# Building a minibinder against an archaeal adenylate kinase: the interface, mutation by mutation

The target is adenylate kinase from Archaea, an enzyme that shuffles phosphate groups between adenine nucleotides. The binder is a 64-residue helical minibinder. Both the structures and the binding outcomes discussed here were computed from modelled complexes of the two proteins, not measured, so whether any of these designs really binds is unknown.

Target sequence: MTDRIIAITGVPGSGKTTVLKNAISKAPNVSVVNFAEVMLSVGAELGLGSDHDAIRTQPLDVQRDLQKKAAEKIAKDSKGVTIVDTHATIKTSAGYLPGLPQWILSALNPSTIVIVESSPKDINFRRKMDKSRSRDDEGEAGIELHQSLNRAITLAYSASSGATVKIITNEQNKLEEASKELLDLFGGNK

Starting binder: MEKEIDKEDVKDMDPDEAADFFKENKVDFKDMLRIFKQFKEKDEDEADEFEYVLNLVFRQQYSN

Modelled complex:
Amino acid sequence: MTDRIIAITGVPGSGKTTVLKNAISKAPNVSVVNFAEVMLSVGAELGLGSDHDAIRTQPLDVQRDLQKKAAEKIAKDSKGVTIVDTHATIKTSAGYLPGLPQWILSALNPSTIVIVESSPKDINFRRKMDKSRSRDDEGEAGIELHQSLNRAITLAYSASSGATVKIITNEQNKLEEASKELLDLFGGNK
Amino acid sequence: MEKEIDKEDVKDMDPDEAADFFKENKVDFKDMLRIFKQFKEKDEDEADEFEYVLNLVFRQQYSN
């Protein structure tokens, strides 16, 4: 099996984690890494933030270098199929940040970018029922916009990198079907 | 006597509040990693929400 990286994305509440857990339970040779966790680990190893002003006052190129180094580490350490748990966009108060900007995307070089989606109504309902989360005022329309922007930017990622785009719809009561679509990408149908 | 900041200190904050709290308290990468793992151990969906906090912390360095 040739080494491959598959990026998996989905807005909060889409069921990405559940779909992923179910699929990897049937594919024990697939590695999963969380991009943010690797980024924090690399930052800690480099001693970034031991000077607190460095974190909060660093220019954009330092932040981008950290992101690039994390992507490079994932790619270097990858053996077989590696799933990178990340985001296509990140909604902030200042707008949407790309989750796979050029310096991450080129270093990571995924073969496929997966978008796990659910209906905006279901996502909105799940977010409102989660008492441990911060207040979410996106609403169904905002979630629909967020998922549409994720589709749009992921096609741009595809055009610039050559990665394929796979959309997996996580419908209520159809977890096994969604998980099978993801499992098929791991090469489990050979 | 000062205890370490952990997920219980920020779990009820919205992401903007948490990001400001981390800046004000000069939370470093080792602390952020520890807190991220605390969220992940309890609920991976909570960990996804914490990623938004991390991006807000880094985003505030985009001022130009």
């Amino acid at each position: 099996m040739t080494d491959r990286i598959i990026a998996i994305t989905g807005v909060p509440g889409s069921g990405k984690t559940t779909v992923l857990k179910n699929a990897i339970s049937k594919a024990p040779n697939v590695s999963v890494v969380n991009f943010a966790e690797v980024m924090l680990s690399v930052g800690a190893e480099l001693g970034l933030g031991s000077d607190h002003d460095a974190i909060r006052t660093q220019p954009l190129d330092v932040q981008r270098d950290l992101q690039k180094k994390a992507a490079e580490k994932i790619a270097k350490d990858s053996k077989g199929v590696t799933i990178v748990d990340t985001h296509a966009t990140i909604k902030t108060s200042a707008g949407y940040l790309p989750g796979l900007p050029q310096w991450i995307l080129s270093a990571l070089n995924p073969s496929t970018i997966v978008i796990v989606e659910s209906s905006p109504k279901d996502i909105n309902f799940r977010r409102k029922m989660d008492k441990s989360r911060s207040r979410d005022d996106e609403g169904e329309a905002g979630i629909e916009l967020h998922q549409s922007l994720n589709r749009a930017i992921t096609l741009a990622y595809s055009a610039s990198s050559g990665a394929t785009v796979k959309i997996i719809t996580n419908e209520q009561n159809k977890l096994e079907e969604a998980s099978k679509e993801l499992l098929d990408l791991f090469g489990g149908n050979k | 006597m000062e205890k370490e900041i952990d997920k219980e200190d920020v779990k009820d904050m919205d992401p903007d509040e948490a990001a400001d709290f981390f800046k004000e308290n000069k939370v470093d990468f080792k602390d952020m990693l520890r807190i991220f793992k605390q969220f992940k151990e309890k609920d991976e969906d909570e960990a996804d929400e914490f990623e938004y906090v991390l991006n807000l912390v880094f985003r505030q360095q985009y001022s130009n």

The site on the target is mixed. Its greasy part includes Met39, Leu40, Ala44, Leu48, Ile55 and Leu66. Around that lie basic residues such as Lys16, Lys21 and Arg133, acidic ones such as Glu37, Asp85 and Asp130, and a strand region running through Ile90 and Thr92 towards Leu97. The binder's helices 2 and 3 supply most of the contacts. Each variant below is compared with the working design, meaning the best design up to that point.

## The greasy pocket around Leu40 and Leu66

The first variant combined D16Q, F29Y and F58V. In terms of binding, the trio was predicted to be neither a gain nor a loss relative to the working design, which stayed as it was. On helix 1, binder Asp16 only grazed target Ser93, and Gln16 did the same. On helix 2, Phe29 sat against Leu40, Gly43, Ala44, Leu48, Ile55 and Leu66, and Tyr29 kept all of those neighbours. On helix 3, Phe58 touched Met39, Gln63 and Leu66, while Val58 kept only Met39. Binder Tyr52 also gained a hydrogen bond to the backbone of Lys91. That gain may have offset the smaller reach of valine, but the three mutations can't be separated here.

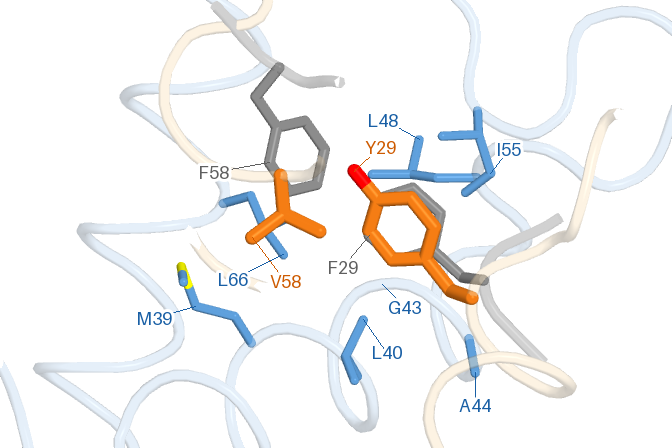
Close-up of F29Y and F58V, with the old side chains in gray, the new ones in orange and target residues including Met39, Leu40, Leu48 and Leu66 in blue. Throughout, dashed lines are the polar contacts of just the one model drawn; some don't hold up in repeat predictions, and the text doesn't count them.

## The strand from Ile90 to Leu97

Next came F22L, Y52F and N64G. Swap in all three and the binder was predicted to end up binding just like the working design, so none was kept. Positions 22 and 64 had no lasting contact with the target before or after. On helix 3, Tyr52 rested against Pro12 and Ile90; Phe52 stayed on Ile90 and traded Pro12 for Lys91. Both side chains are aromatic and similar in size, which probably explains why so little changed.

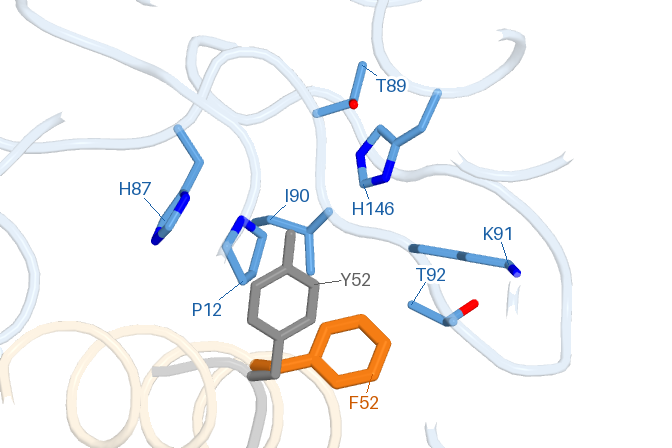
Close-up of Y52F, with target residues including Pro12, His87, Ile90 and Lys91.

The following variant paired P15T on helix 1 with R59W on helix 3. The thing to know about this pair is that it was predicted to strengthen the interaction with the target, and both mutations were carried forward. Pro15 had leaned on Ser134, a contact Thr15 gave up. Arg59 had rested on Leu97, whereas Trp59 covered both Ala94 and Leu97. The binder also shifted its pose, bringing Phe50 onto Leu40 and Glu51 onto Ile90 while Met32 lost most of its hold on Leu40. A large aromatic ring is a natural match for nonpolar Ala94 and Leu97, so R59W may have helped, but the pair was never split.

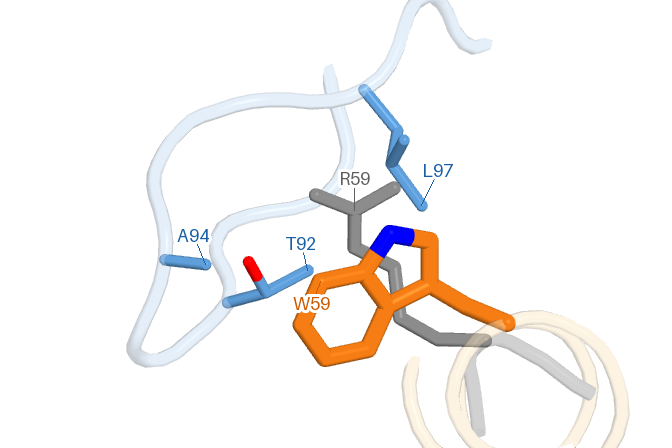
Close-up of R59W, with target residues Thr92, Ala94 and Leu97.

## Leu40 and its surroundings

M32Q, on helix 2, was tried alone. In terms of binding, it was predicted to be a step backward from the working design, and it was dropped. Met32 had made only light contact with Leu40, and Gln32 actually sat more firmly against it. Elsewhere, though, Phe50 came off Leu40, Glu51 came off Ile90, and a backbone-to-backbone hydrogen bond between Phe29 and Leu48 disappeared. A polar amide is a poor partner for a leucine, which may be why the closer contact didn't pay.

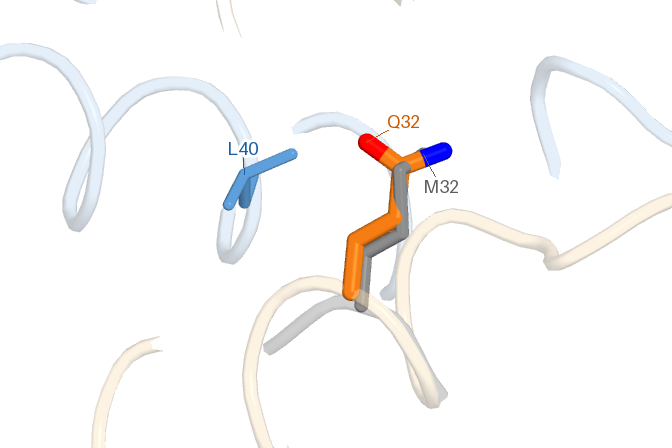
Close-up of M32Q, with target residue Leu40.

F50Y, on helix 3, was also made alone. Swap it in and the binder was predicted to end up a weaker one, so Phe50 stayed. Phe50 had been packed against Leu40, and Tyr50 held no lasting contact with the target. Binder Leu54 also let go of Leu40, and the hydrogen bond from the backbone of Asp48 to His87 was lost. The added hydroxyl makes the ring more polar, which plausibly suits the neighbourhood of Leu40 less well.

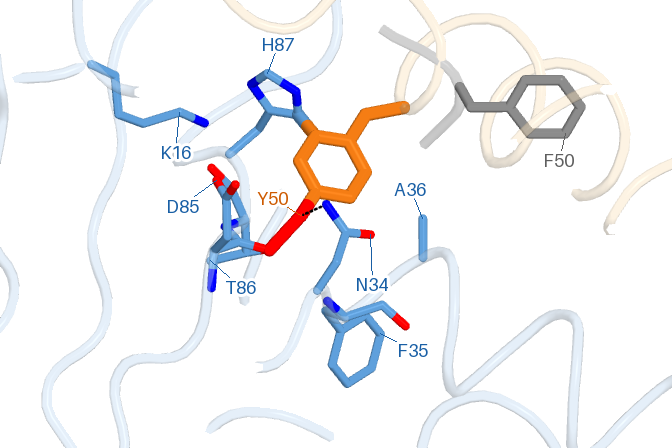
Close-up of F50Y, with target residues including Asn34, Ala36, Asp85 and His87.

The next variant put L33K, on helix 2, together with F50Y. The thing to know about this combination is that it was predicted to weaken the interaction with the target by a large margin, and it was rejected. Leu33 had covered Leu40 and Ser41; Lys33 still lay along Leu40 and formed a hydrogen bond with Ser41. Tyr50 was again without a partner. F50Y alone had been predicted to do less damage, so L33K seems to have added a cost of its own in this background. Placing a charge beside nonpolar Leu40 is a likely reason, and the new hydrogen bond evidently didn't make up for it.

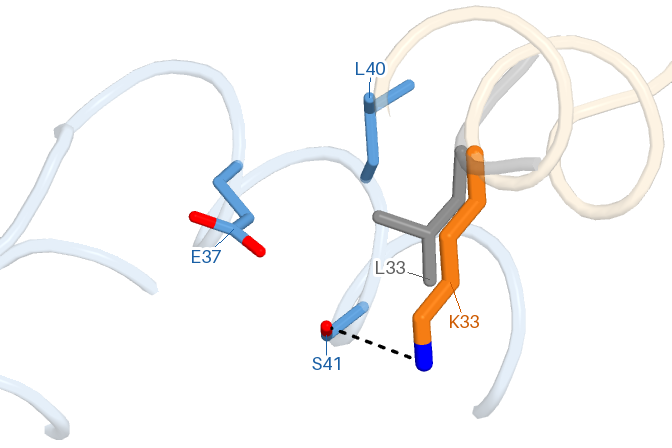
Close-up of L33K, with target residues Glu37, Leu40 and Ser41.

## The charged rim: Lys16, Lys21 and Asp85

D12E, D45E and D48R were introduced together. In terms of binding, the set was predicted to be a step backward from the working design, and none of it was kept. Position 12, in a loop, met nothing on the target either way. On helix 3, Asp45 had a hydrogen bond with Thr17, while Glu45 made one to the backbone of Gly13 instead. Asp48 had a salt bridge with Lys16 and hydrogen bonds to His87, at the price of sitting near Asp85. Arg48 reversed this, pairing with Asp85 but crowding Lys16. Trading one repulsion for another offers no obvious profit, though the blame can't be assigned to any single mutation.

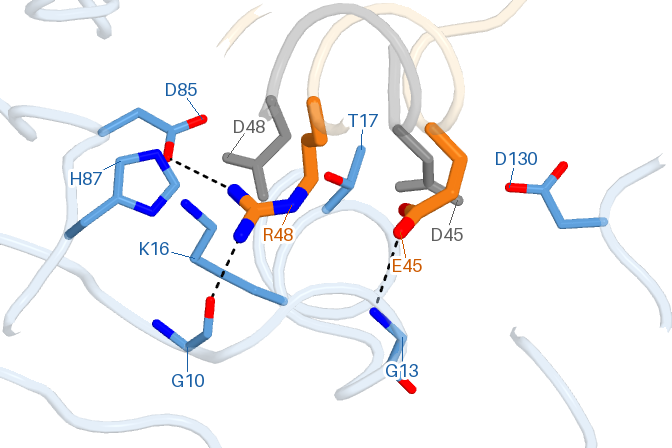
Close-up of D48R and D45E, with target residues including Gly13, Lys16, Thr17, Asp85 and His87.

F36Y on helix 2 was then combined with E44F on helix 3. Swap in both and the binder was predicted to end up weaker, so the working design kept Phe36 and Glu44. Tyr36 held on to Phe36's neighbours, Asn34, Glu37 and Leu40, and added a hydrogen bond to Asn34. Glu44 had rested on Thr17 and Lys21 and formed a salt bridge with Lys21; Phe44 merely brushed Asp130. The pose shifted as well. Losing an acidic partner for Lys21 is the likelier source of the trouble, but this variant alone doesn't prove it.

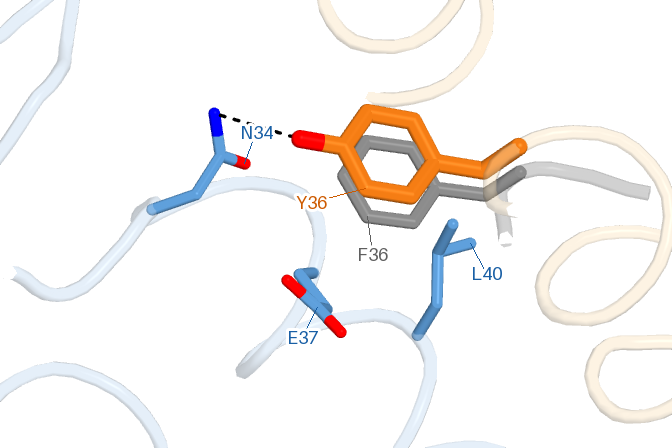
Close-up of F36Y, with target residues Asn34, Glu37 and Leu40.

## Asn34, Ala36 and the middle of helix 3

F36Y appeared again, this time with L54I on helix 3 and S63N in the C-terminal loop. The thing to know about this trio is that it was predicted to strengthen the interaction with the target, and all three mutations joined the working design. Phe36 had sat against Asn34, Glu37 and Leu40; Tyr36 hydrogen-bonded to Asn34 and stayed against Glu37. Leu54 had covered Met39 and Leu40, whereas Ile54 covered Ala36 and Leu40. Position 63 went from no contact to a light one with Arg56. The pose moved too, and binder Asp16 gained a hydrogen bond to the backbone of Ser93. Tyrosine's hydroxyl gives polar Asn34 a partner that phenylalanine can't, which may have contributed.

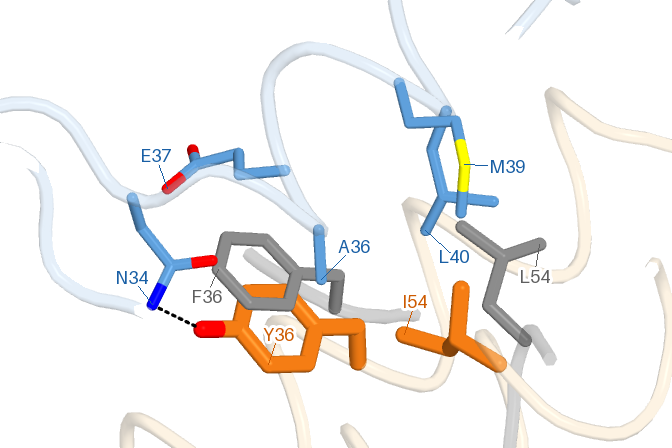
Close-up of F36Y and L54I, with target residues including Asn34, Ala36, Glu37 and Leu40.

I54L then reversed one of those three by itself. In terms of binding, it was predicted to be a step backward from the working design, so Ile54 stayed. Ile54 had touched both Ala36 and Leu40, and Leu54 kept only Leu40. Binder Gln60 also lost its contact with Leu60 on the target. The two side chains match in size and polarity, so the lost Ala36 contact is the best available clue. This variant isolates the position: with the rest of the design fixed, isoleucine was favored.

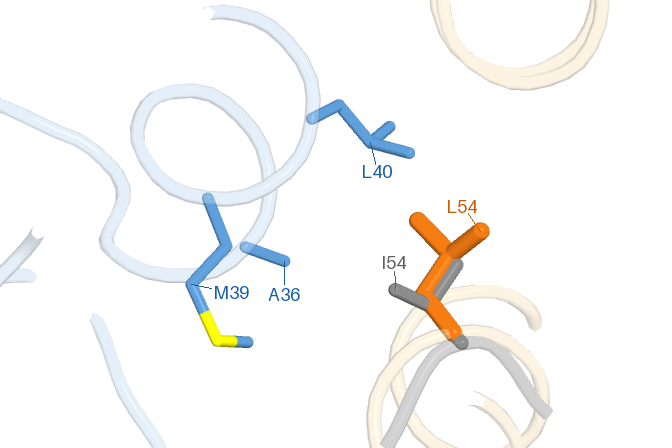
Close-up of I54L, with target residues Ala36, Met39 and Leu40.

## The slot between Pro12, His87, Ile90 and His146

By now Tyr52, on helix 3, was nestled among Pro12, His87, Ile90 and His146. Y52S was tested there alone. Swap it in and the binder was predicted to end up weaker, so the tyrosine remained. Ser52 kept only a faint contact with His87. Nearby, Phe58 came away from Leu40 and Val57 from Ile55. Serine is simply too small to fill the space a tyrosine ring occupies, which fits the result.

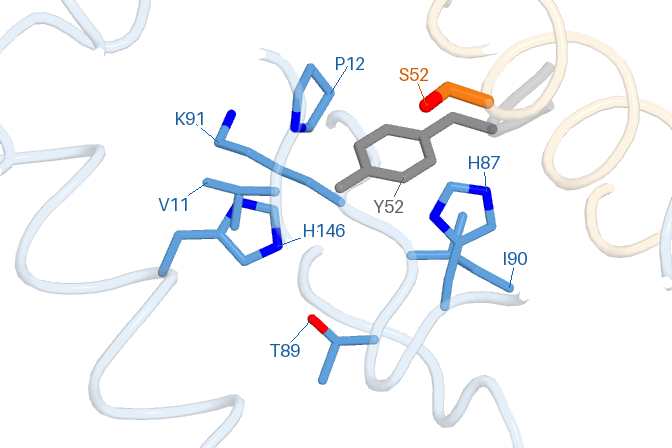
Close-up of Y52S, with target residues including Pro12, His87, Ile90 and His146.

Y52D tried a charged side chain at the same position. The thing to know about it is that it was predicted to weaken the interaction with the target, and it wasn't adopted. Asp52 formed a hydrogen bond with His87, but the broad packing of the tyrosine was gone, and Trp59 lost its contact with Pro98. One polar contact probably couldn't replace an aromatic surface resting on proline and isoleucine.

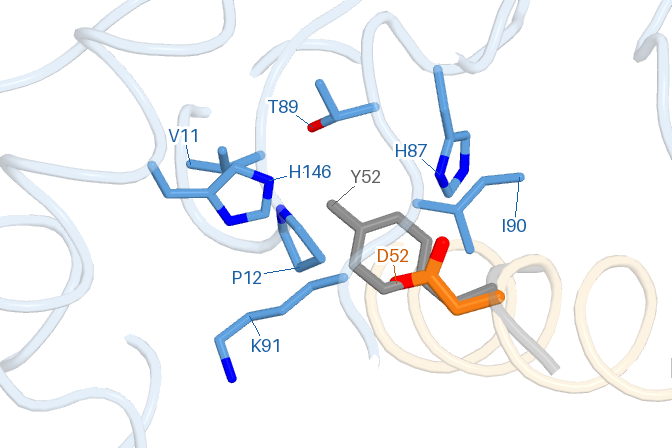
Close-up of Y52D, with target residues including Pro12, His87, Ile90 and His146.

## The pocket and the strand, revisited

F29S, E49D and F58M arrived together. In terms of binding, they were predicted to be neither a gain nor a loss relative to the working design, and none was kept. Phe29 had covered Gly43, Ala44, Leu48 and Leu66; Ser29 reached only Leu40 and Gly43. On helix 3, Glu49 had a salt bridge with Arg133, and Asp49 formed one with Arg135 instead, though close to Asp136. Phe58 had touched Met39, Leu40 and Ile55, while Met58 touched Met39 and Leu66. A small polar serine looks like a poor fit for this pocket, so something else may have compensated, but the contacts don't settle what.

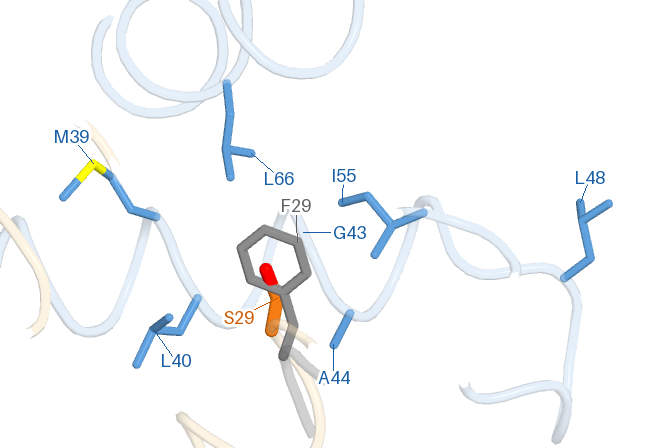
Close-up of F29S, with target residues including Leu40, Gly43, Ala44, Leu48 and Leu66.

N55S and L56S, neighbours on helix 3, were changed as a pair. Swap in both and the binder was predicted to end up weaker, so Asn55 and Leu56 stayed. Asn55 had rested on Ile90, and Ser55 made only faint contacts with Ala36, His87 and Ile90. Leu56 had sat against Thr92, and Ser56 swapped that for a hydrogen bond to the backbone of Lys91. The pose shifted, and Asp16 lost its contacts with Ser93. Two smaller side chains cover less of the strand, a reasonable explanation that doesn't say which mutation mattered more.

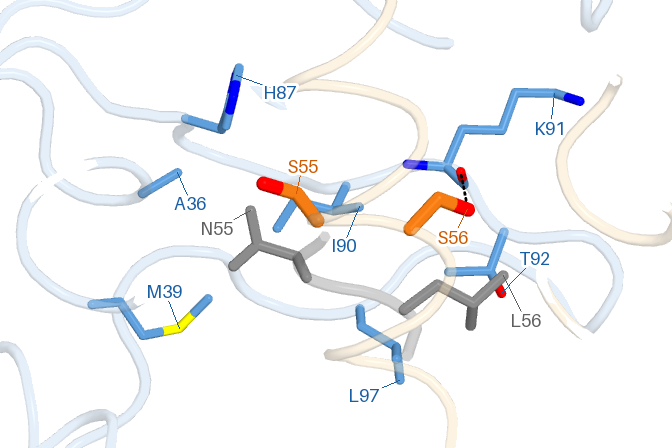
Close-up of N55S and L56S, with target residues including Ala36, His87, Ile90, Lys91 and Thr92.

F58V was now made on its own. The thing to know about it is that it was predicted to strengthen the interaction with the target, and Val58 entered the working design. Phe58 had touched Met39, Leu40 and Ile55; Val58 touched Met39, Leu66 and Gln67. Binder Tyr62 picked up Gln63, while Val57 and Gln60 lost contacts with Ile55 and Leu60. The contact changes cut both ways and don't fully explain the gain, though a compact nonpolar side chain may simply fit better here.

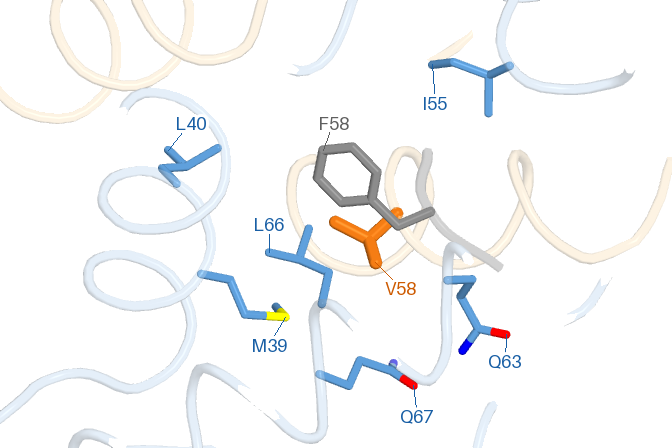
Close-up of F58V, with target residues including Met39, Leu40, Ile55, Leu66 and Gln67.

E49A and N55F were combined next. In terms of binding, the pair was predicted to be neither a gain nor a loss relative to the working design, which was left unchanged. Glu49 had contacted Pro12 and Arg133 and hydrogen-bonded to Ser132; Ala49 only skimmed Pro12, Arg133 and Arg135. Phe55 spread far beyond Asn55's single neighbour, Ile90, reaching Phe35, Ala36, Met39, His87 and Gly99 as well. The new aromatic surface may have paid for the lost acidic group, but neither effect was isolated.

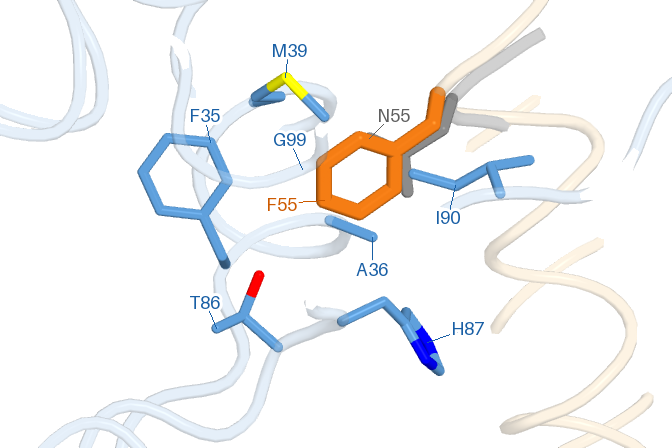
Close-up of N55F, with target residues including Phe35, Ala36, Met39, His87 and Ile90.

## The outer loops near Ser50 and Arg56

D28N sits in the loop before helix 2. Swap it in and the binder was predicted to end up binding just like the working design, so Asp28 stayed. Asp28 had rested on Ser50, and Asn28 touched Gly49 and Ser50. With no charged target residue in contact here, removing the negative charge would be expected to matter little.

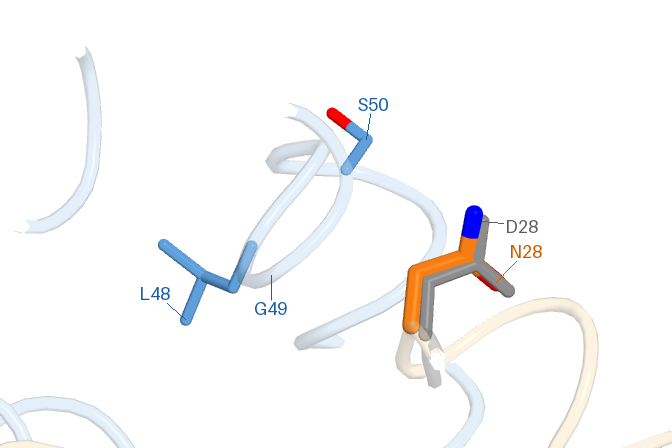
Close-up of D28N, with target residues Leu48, Gly49 and Ser50.

N64Q changed the last residue of the chain. The thing to know about it is that it was predicted to leave the interaction with the target alone, and it wasn't carried forward. Asn64 had only skimmed Arg56, and Gln64 lost even that. Such a slight contact probably had little to give.

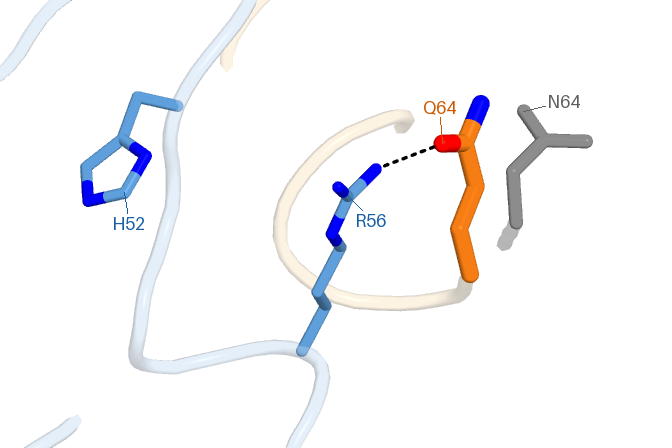
Close-up of N64Q, with target residues His52 and Arg56.

## The overall best design

The best design of the run was the one carrying P15T, F36Y, L54I, F58V, R59W and S63N. It was predicted to bind far better than the starting design, and its modelled interface was a confident one.

Final binder: MEKEIDKEDVKDMDTDEAADFFKENKVDFKDMLRIYKQFKEKDEDEADEFEYVINLVVWQQYNN

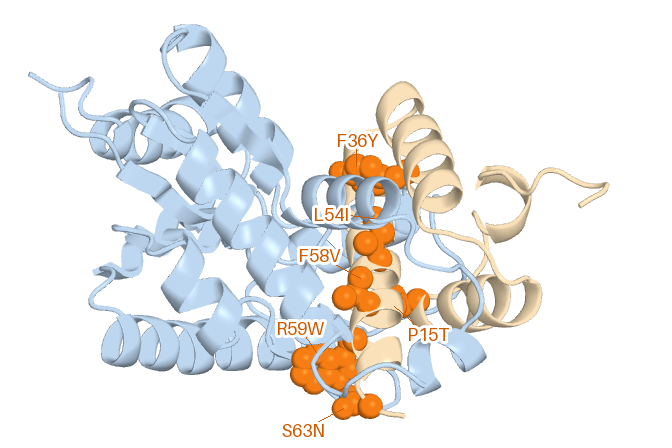
The whole final complex, with the target in pale blue, the binder in pale orange, and the side chains that differ from the start shown as orange spheres.

## What this target wants from a binder

The predictions favor a nonpolar face against Leu40 and its neighbours. Met32, Leu33 and Phe50 were each better left alone: glutamine at 32 and tyrosine at 50 both cost predicted binding, and lysine at 33 appeared to make a bad variant worse. Ile54 was favored over leucine, and a compact valine at 58 over phenylalanine. Position 29 is less clear, because its tyrosine and serine versions came only in mixed variants that broke even.

Position 52 wants an aromatic ring among Pro12, His87, Ile90 and His146, since serine and aspartate both fell short. Trp59 near Leu97 and Tyr36 beside Asn34 look like good choices, with the caveat that each improved the design only in company. On the rim, the predictions lean towards acidic residues at 44 and 48, facing Lys21 and Lys16, although those swaps were never tested singly. Shrinking positions 55 and 56 together is best avoided. Positions 28 and 64 tolerated their single changes, so they are poor places to look for large gains.